User: How does this starting nanobody sit on its target, the bacterial ribonuclease VapC?

Target: MKVFLDTNVLVSALATRGLCADLVRLVLTRHELIVAEVVLEELRRVLREKFDVSEEAVQKVEALLRGYTVVSAPEALPDLPLDANDRRVLAAAIAGDADVLVTGDRELLDLAGLVERPRILDPRGFWDLLHASEGSAEV

Starting design: QVQLQESGGGLVQAGGSLRLSCAASGNTSGIDLMGWYRQAPGKEREFVAGIFGQKPAYADSVKGRFTISRDNAKNTVYLQMNSLKPEDTAVYYCAADQLFLNPDYWGQGTQVTVSS

Here is the predicted structure of the unmutated complex.
């Protein structure tokens, strides 16, 4: 599955042990990670400015993530009720042909019914999706 | 607890090669990322290379010259350092973490000295 992870999911996964950390590990080992340049830029800023993370730790994370599929948002952004950053995130997920956009952002989640692809899920919803397929493999 | 033991450091001429090893022992369950950092005298410690599962990542300053690899059966990570430069002179530290921002475990370091 092609999985696009939003900045808030990546920050939660890197900063604490929990659901987001487990999801990131699954995506990195069993699925195809899609990240956007806008997400990597925001991730660097949040880690440096809000979490006071050392440059060596940020370099580690960026080097790891850049080993996967990195996409740029197209110049033409979707005309949706989103701020500019969220528009770039969604546009990049679409351009990367993501199956799922995983986000904690309520504005993006509220659009789930309006956007056919990617499927927009919060971390719990994505976890449930992955584990539902494990329980229903045989028909 | 996890213990990390580095080996393979030493003195080498510029253009030469060294291979560092880091053996992990103790309760290694849940360790996802292992890697190497270095600190030259009077400088801040910097990331060199890391490996998550079998996926390597490198600092720009070492790309194409250094190769990280992992032997899961031995809980050992290797750093093959080729085309060494005097600027690579540093204490090299092995580190391990559960994909957190700060490594949970550090080795004691091994000296690499590259003479011109």
């Amino acid at each position: 599955m092609k999985v696009f992870l939003d900045t808030n999911v990546l920050v939660s996964a890197l900063a604490t042990r929990g659901l987001c950390a487990d999801l990131v590990r699954l995506v990195l080992t069993r699925h195809e990670l899609i990240v956007a340049e806008v997400v990597l830029e925001e991730l660097r800023r949040v880690l440096r400015e809000k979490f006071d993370v050392s440059e060596e730790a940020v370099q580690k994370v960026e080097a790891l993530l850049r080993g996967y599929t990195v996409v740029s948002a197209p110049e033409a952004l979707p005309d949706l009720p989103l701020d500019a950053n969220d528009r770039r995130v969604l546009a990049a997920a679409i351009a990367g042909d993501a199956d799922v956009l995983v986000t904690g952002d309520r504005e993006l989640l509220d659009l789930a019914g309006l956007v056919e692809r990617p499927r927009i899920l919060d971390p719990r919803g994505f976890w449930d999706l992955l584990h539902a397929s494990e329980g229903s493999a045989e028909v | 607890q996890v213990q990390l033991q580095e080996s393979g450091g030493g003195l080498v001429q510029a253009g030469g090669s060294l291979r560092l090893s880091c053996a992990a022992s103790g309760n290694t369950s849940g360790i996802d990322l292992m890697g190497w950092y270095r600190q030259a005298p009077g400088k801040e410690r910097e990331f060199v290379a890391g490996i998550f599962g079998q996926k390597p990542a490198y600092a720009d300053s070492v790309k194409g010259r250094f190769t990280i690899s992992r032997d899961n059966a031995k809980n050992t990570v290797y750093l093959q350092m080729n085309s060494l430069k005097p600027e690579d002179t540093a204490v090299y530290y092995c580190a391990a973490d559960q994909l957190f921002l700060n490594p949970d475990y550090w080795g004691q370091g091994t000296q690499v000295t590259v003479s011109s």

Expert: With each chain numbered sequentially, the binder's CDR3 residues F100 and L101 rest against target L14, and L101 also reaches L47 and V53. In CDR2, F52 lies against target R25, L28 and T29. Binder D32, R45 and D97 form salt bridges with target R25, E56 and K60, respectively. All structures and outcomes here are computed, not measured.

User: After G30->S, A57->F, F100->W and N102->E in the binder, does predicted binding go down?

Expert: No, it goes up, and this variant becomes the baseline. Binder F57 adds target K60 to alanine's contacts with A63 and L64, while W100 extends beyond target L14 to V24, R25 and L28. E102 grazes target K60, and S30 makes no lasting contact. The larger rings plausibly bury more nonpolar surface, though no substitution is isolated.

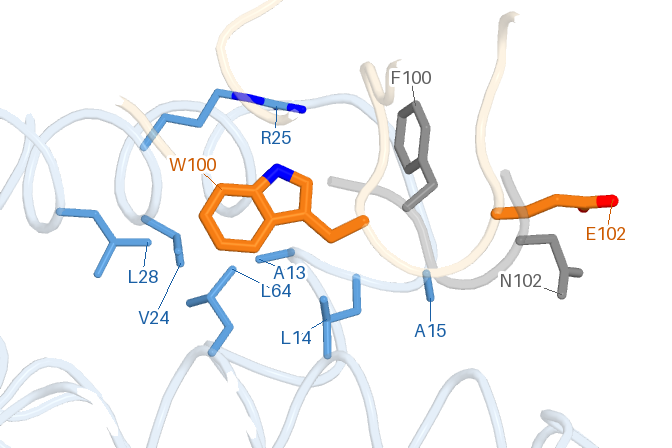
F100->W and N102->E, with old side chains gray, new ones orange and target residues, including L14, V24, R25 and L28, blue. Each close-up shows one of several predicted models, with close polar atoms joined by dashes; a bond that most other predictions lack is treated as absent in the text.

User: Are K55->G, Y58->F, L99->G and L101->Y expected to increase affinity?

Expert: No; a large decrease is expected, so the baseline stays. G55 gives up lysine's contacts with target G67 and Y68, and G99 only brushes target R17. Y101 trades target V53 for V61, while position 58 remains peripheral. Lost CDR2 contacts and a bulkier residue at 101 may both contribute.

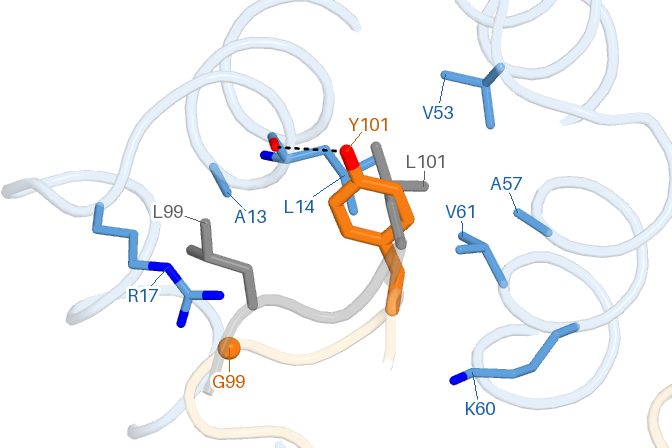
L101->Y and L99->G, with target L14, R17, V53 and V61.

User: Is the D104->Y variant predicted to bind worse than the baseline?

Expert: Yes, it is worse, and D104 stays. This CDR3 aspartate lightly touches target R17, whereas tyrosine finds no steady partner, and binder F47 loses its contacts with target E56. A negative charge near the arginine may help even without a salt bridge.

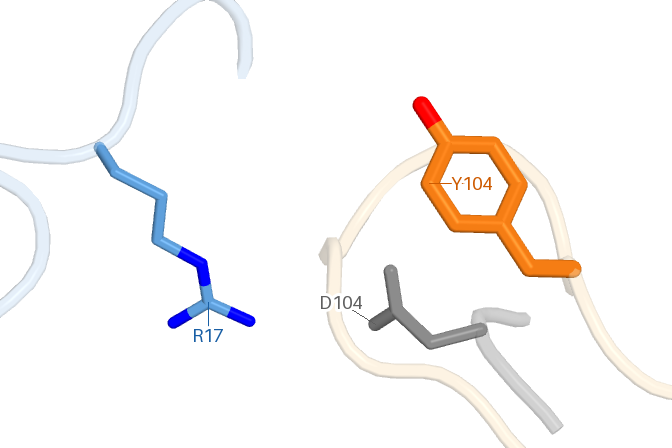
D104->Y, with target R17.

User: With D32->F, F57->M and Y58->V, is modelled binding tighter or looser?

Expert: Much looser, so these are dropped. The nanobody adopts a different pose: F32 lies against target A57 and V61, M57 skims target A15 and T16, and V58 has no stable contact. Removing both the salt bridge to target R25 and the ring against K60, A63 and L64 probably undermines the original placement.

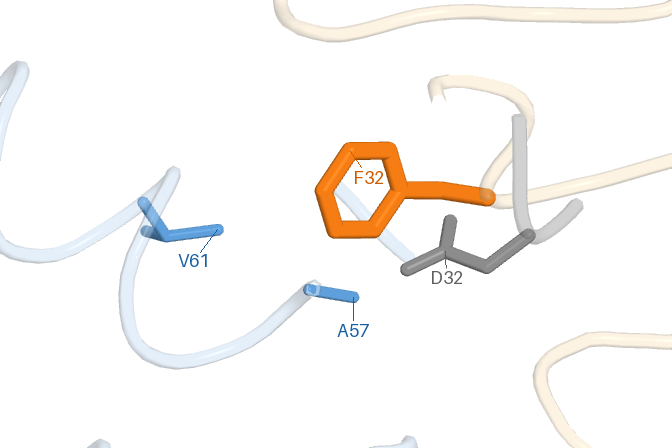
D32->F, with target A57 and V61 and the old binder laid onto the new pose.

User: Does predicted binding fall after P56->T?

Expert: No, it rises, making this the baseline. Neither residue at this CDR2 position holds a target contact. Elsewhere, binder R45 regains its salt bridge with target E56, L33 shifts from target L64 to K60, and F47 moves its backbone hydrogen bond from target E56 to Q59. Replacing rigid proline may let the binder settle differently.

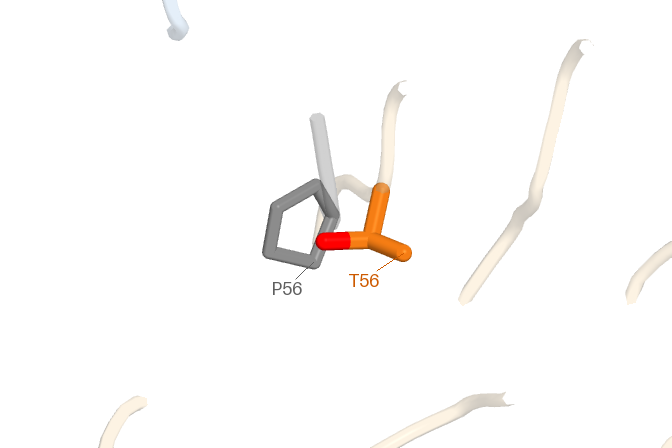
P56->T, with no target residue close enough to be drawn.

User: Should we expect higher affinity from L33->R, F57->Y, D97->N and P103->T?

Expert: No; a steep drop is expected, and none is kept. The variant cannot be placed reliably, so its contacts are unknown. In the baseline, all four positions touch target K60, P103 only faintly. Neutralizing D97 while adding an arginine near that lysine is plausibly unfavorable.

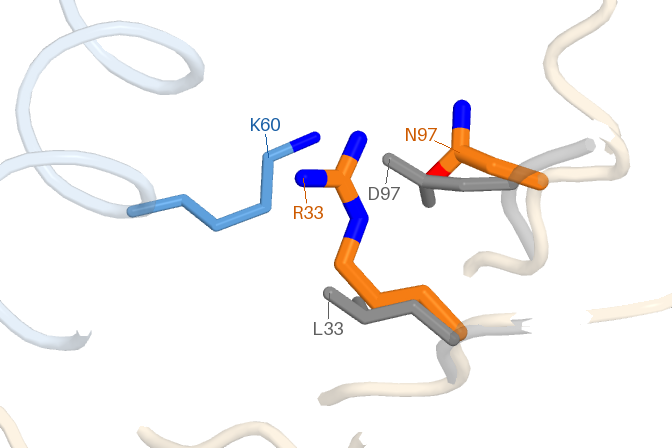
L33->R and D97->N, with target K60 and the variant laid onto the earlier pose.

User: Is the variant with F52->N, L99->Y and L101->F a worse binder in the predictions?

Expert: Yes, far worse, and the baseline holds. No dependable pose emerges. Beforehand, F52 covers target R25, L28 and T29, L99 meets target R17, and L101 nestles among target L14, A15, L47 and V53. Small, polar asparagine may sacrifice packing, and phenylalanine may fit leucine's site poorly.

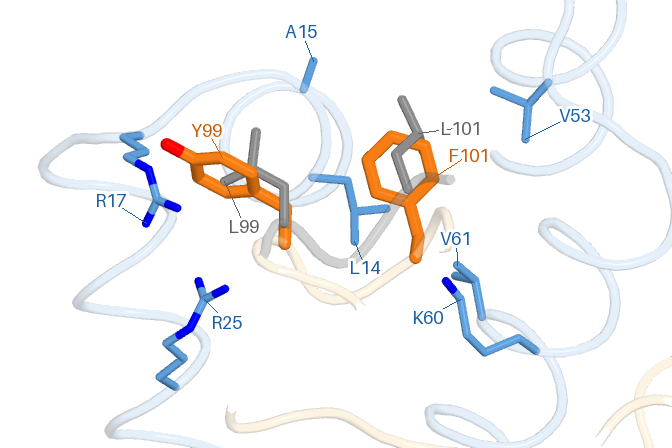
L101->F and L99->Y laid onto the earlier pose, with target L14, A15, R17 and V53.

User: Does E102->D make computed binding tighter or looser?

Expert: Looser, so E102 remains. In this baseline, the CDR3 glutamate hydrogen-bonds to both the backbone and side chain of target S54. Aspartate only brushes target S54 and A57. It has the same charge but is one carbon shorter, which suggests that reach matters.

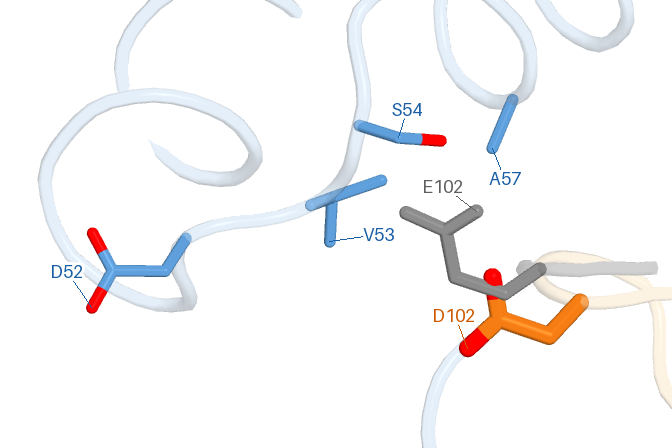
E102->D, with target D52, V53, S54 and A57.

User: After L99->G, does predicted binding decline?

Expert: No, it stays about level, and the baseline keeps L99. Glycine loses the contact with target R17, but binder Y37 and K55 gain hydrogen bonds to target K60 and G67. Either these compensate or the leucine contributes little.

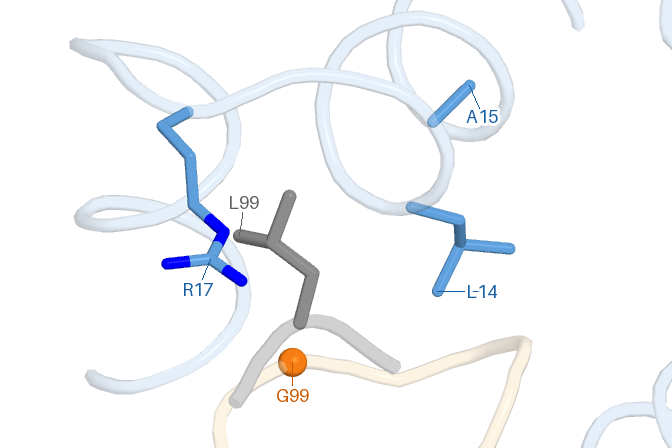
L99->G, with target L14, A15 and R17.

User: Is E102->M expected to raise affinity?

Expert: No; a large loss is expected, and E102 again stays. Methionine just grazes target K60, and both hydrogen bonds to target S54 disappear. Together with the aspartate variant, this suggests the position needs both length and a good hydrogen-bond acceptor.

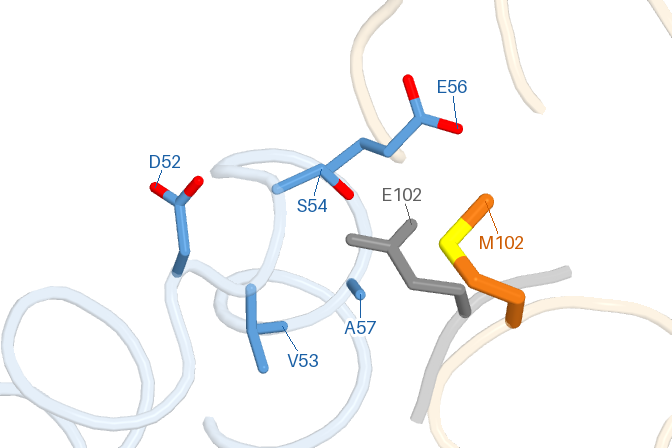
E102->M, with target V53, S54, E56 and A57.

User: Do D32->L, L33->I, F52->L and G53->D make modelled binding worse?

Expert: Yes, much worse, so the variant is set aside. L32 still touches target R25 but cannot form a salt bridge, and I33 loses target K60. L52 merely skims target L28, T29 and L64, while D53 brushes T29. Losing both charge pairing and aromatic coverage around R25 is a likely cause.

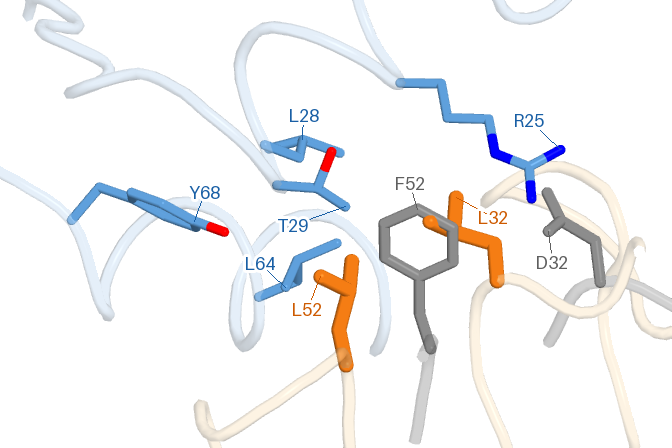
F52->L and D32->L, with target R25, L28, T29 and L64.

User: Is the variant carrying D32->A, F57->D, Y58->I and L101->S predicted to bind more tightly or more loosely?

Expert: Far more loosely, leaving the baseline unchanged. The pose shifts, with A32, D57 and S101 only glancing off target V53, T16 and L64, respectively, and I58 out of contact. Two hydrophobic contact residues turn polar and the salt bridge to target R25 vanishes, probably leaving too little to hold the earlier orientation.

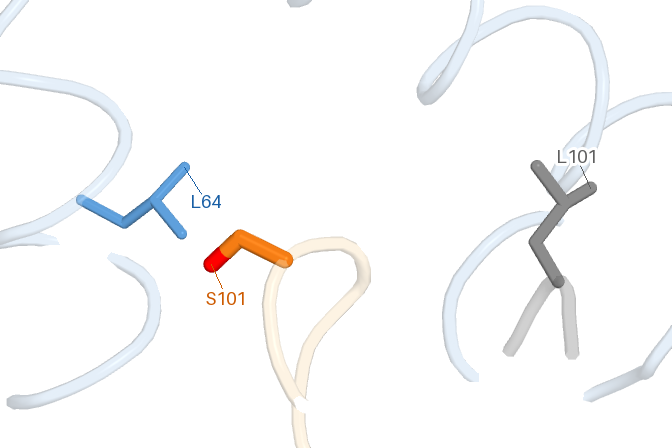
L101->S, with target L64 and the old binder laid onto the new pose.

User: Does computed binding go down with P103->Y?

Expert: Yes, sharply, so P103 is retained. Proline hardly touches target A57 and K60, and tyrosine makes no lasting contact. However, nearby CDR3 residues exchange partners: L99 moves from target R17 to L28, and W100 does the reverse. Proline's constrained backbone may therefore keep the loop in shape.

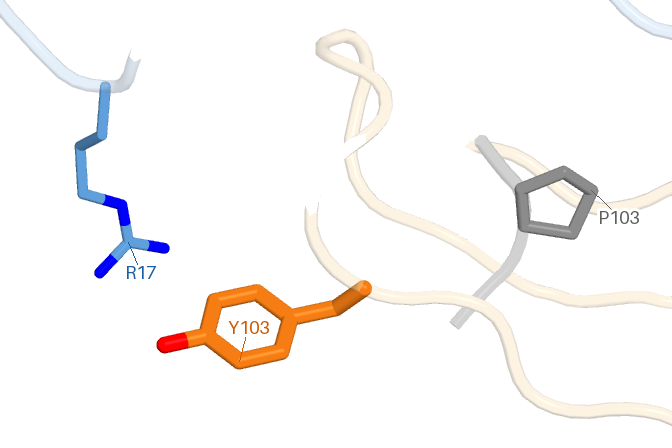
P103->Y, with target R17 and the old binder laid onto the new pose.

User: Is an affinity increase expected from F52->W, G53->D and Q98->E?

Expert: Yes, an increase is expected, and all three enter the baseline. W52 preserves the packing against target R25, L28 and T29. D53 and E98 lightly touch target T29 and R17, respectively, and E102 gains packing against target S54. A broader ring or extra negative charge near the arginines could help, but their effects cannot be separated.

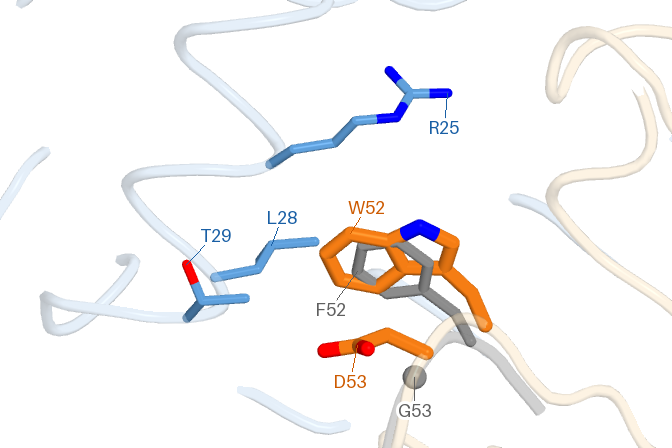
F52->W and G53->D, with target R25, L28 and T29.

User: With L33->G, F57->H and L101->F, is predicted binding worse than the baseline's?

Expert: Yes, far worse, and none carries forward. G33 and H57 both lose packing against target K60. F101 keeps target L14 and the backbone hydrogen bond to K60 but loses A15, L47 and V53. That hydrophobic site seems to suit branched leucine better than a flat ring, although the other substitutions may share the cost.

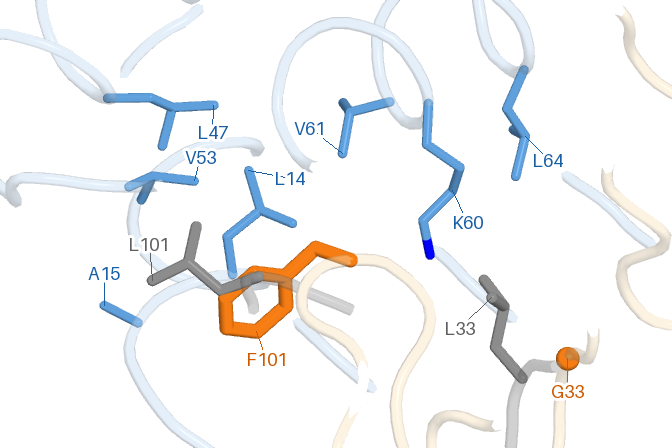
L101->F and L33->G, with target L14, A15, L47, V53 and K60.

User: Do D32->T, K55->H, D97->N and L101->W tighten or loosen modelled binding?

Expert: They loosen it greatly, so the baseline stands. Without a trustworthy pose, only the old contacts offer clues. K55 is marginal here, but D32 and D97 supply the charges that pair with target R25 and K60. Both charges disappear, and tryptophan may also crowd the site of L101.

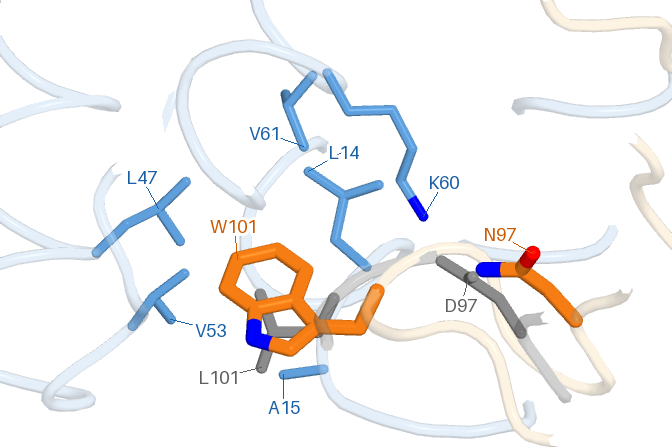
L101->W and D97->N laid onto the earlier pose, with target L14, L47, V53 and K60.

User: After L99->W, does predicted binding drop?

Expert: No, it is about the same, and L99 stays. Leucine rests on target T16 and R17, whereas tryptophan lies against A21 and R25 and hydrogen-bonds to the backbone of A13. Since glycine is also neutral, this position appears tolerant of size.

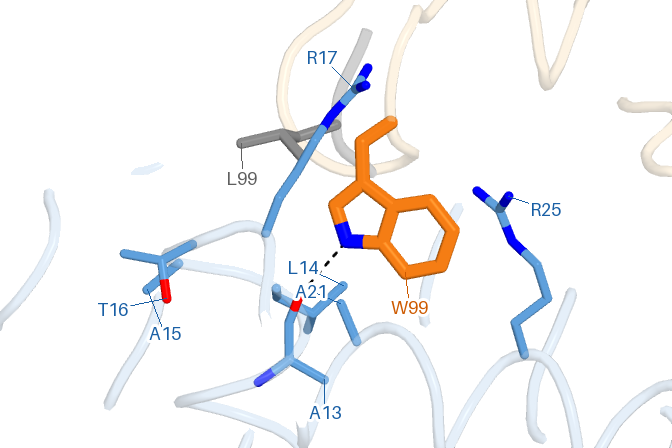
L99->W, with target A13, T16, R17, A21 and R25.

User: Which design comes out best overall?

Expert: The best carries G30->S, F52->W, G53->D, P56->T, A57->F, Q98->E, F100->W and N102->E. It is predicted to bind far better than the starting design, with a confidently modelled interface.

Final design: QVQLQESGGGLVQAGGSLRLSCAASGNTSSIDLMGWYRQAPGKEREFVAGIWDQKTFYADSVKGRFTISRDNAKNTVYLQMNSLKPEDTAVYYCAADELWLEPDYWGQGTQVTVSS

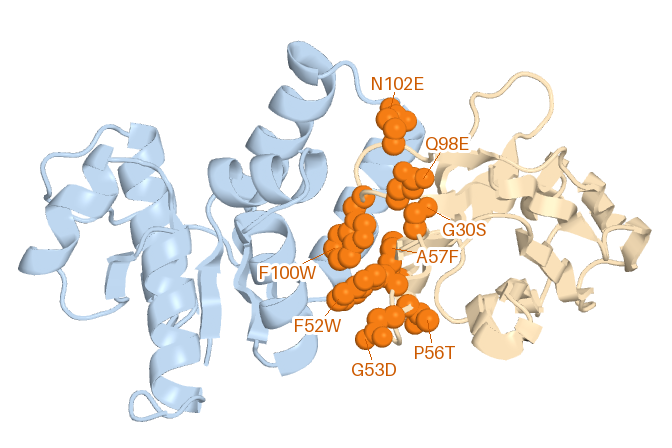
The whole final complex, with the target pale blue, the binder pale orange and side chains that differ from the start as orange spheres.

User: What does this target want from a binder?

Expert: The predictions favor aromatic side chains at binder positions 52, 57 and 100, covering the target's helical surface around L14, L28 and L64, and leucine at 101 against target L14, A15, L47 and V53. Around that core, they favor binder D32, D97 and R45 paired with target R25, K60 and E56, along with L33 and F47 against target K60. Much of this is inferred from contacts and grouped substitutions.

Single substitutions support glutamate at 102 to reach target S54, aspartate at 104, and threonine at 56 and proline at 103, probably for loop shape. Position 99 leaves room for variation. The predictions argue against neutralizing the interface acids, replacing the rings at 52 and 57 with smaller or nonaromatic residues, and putting an aromatic or small polar side chain at 101.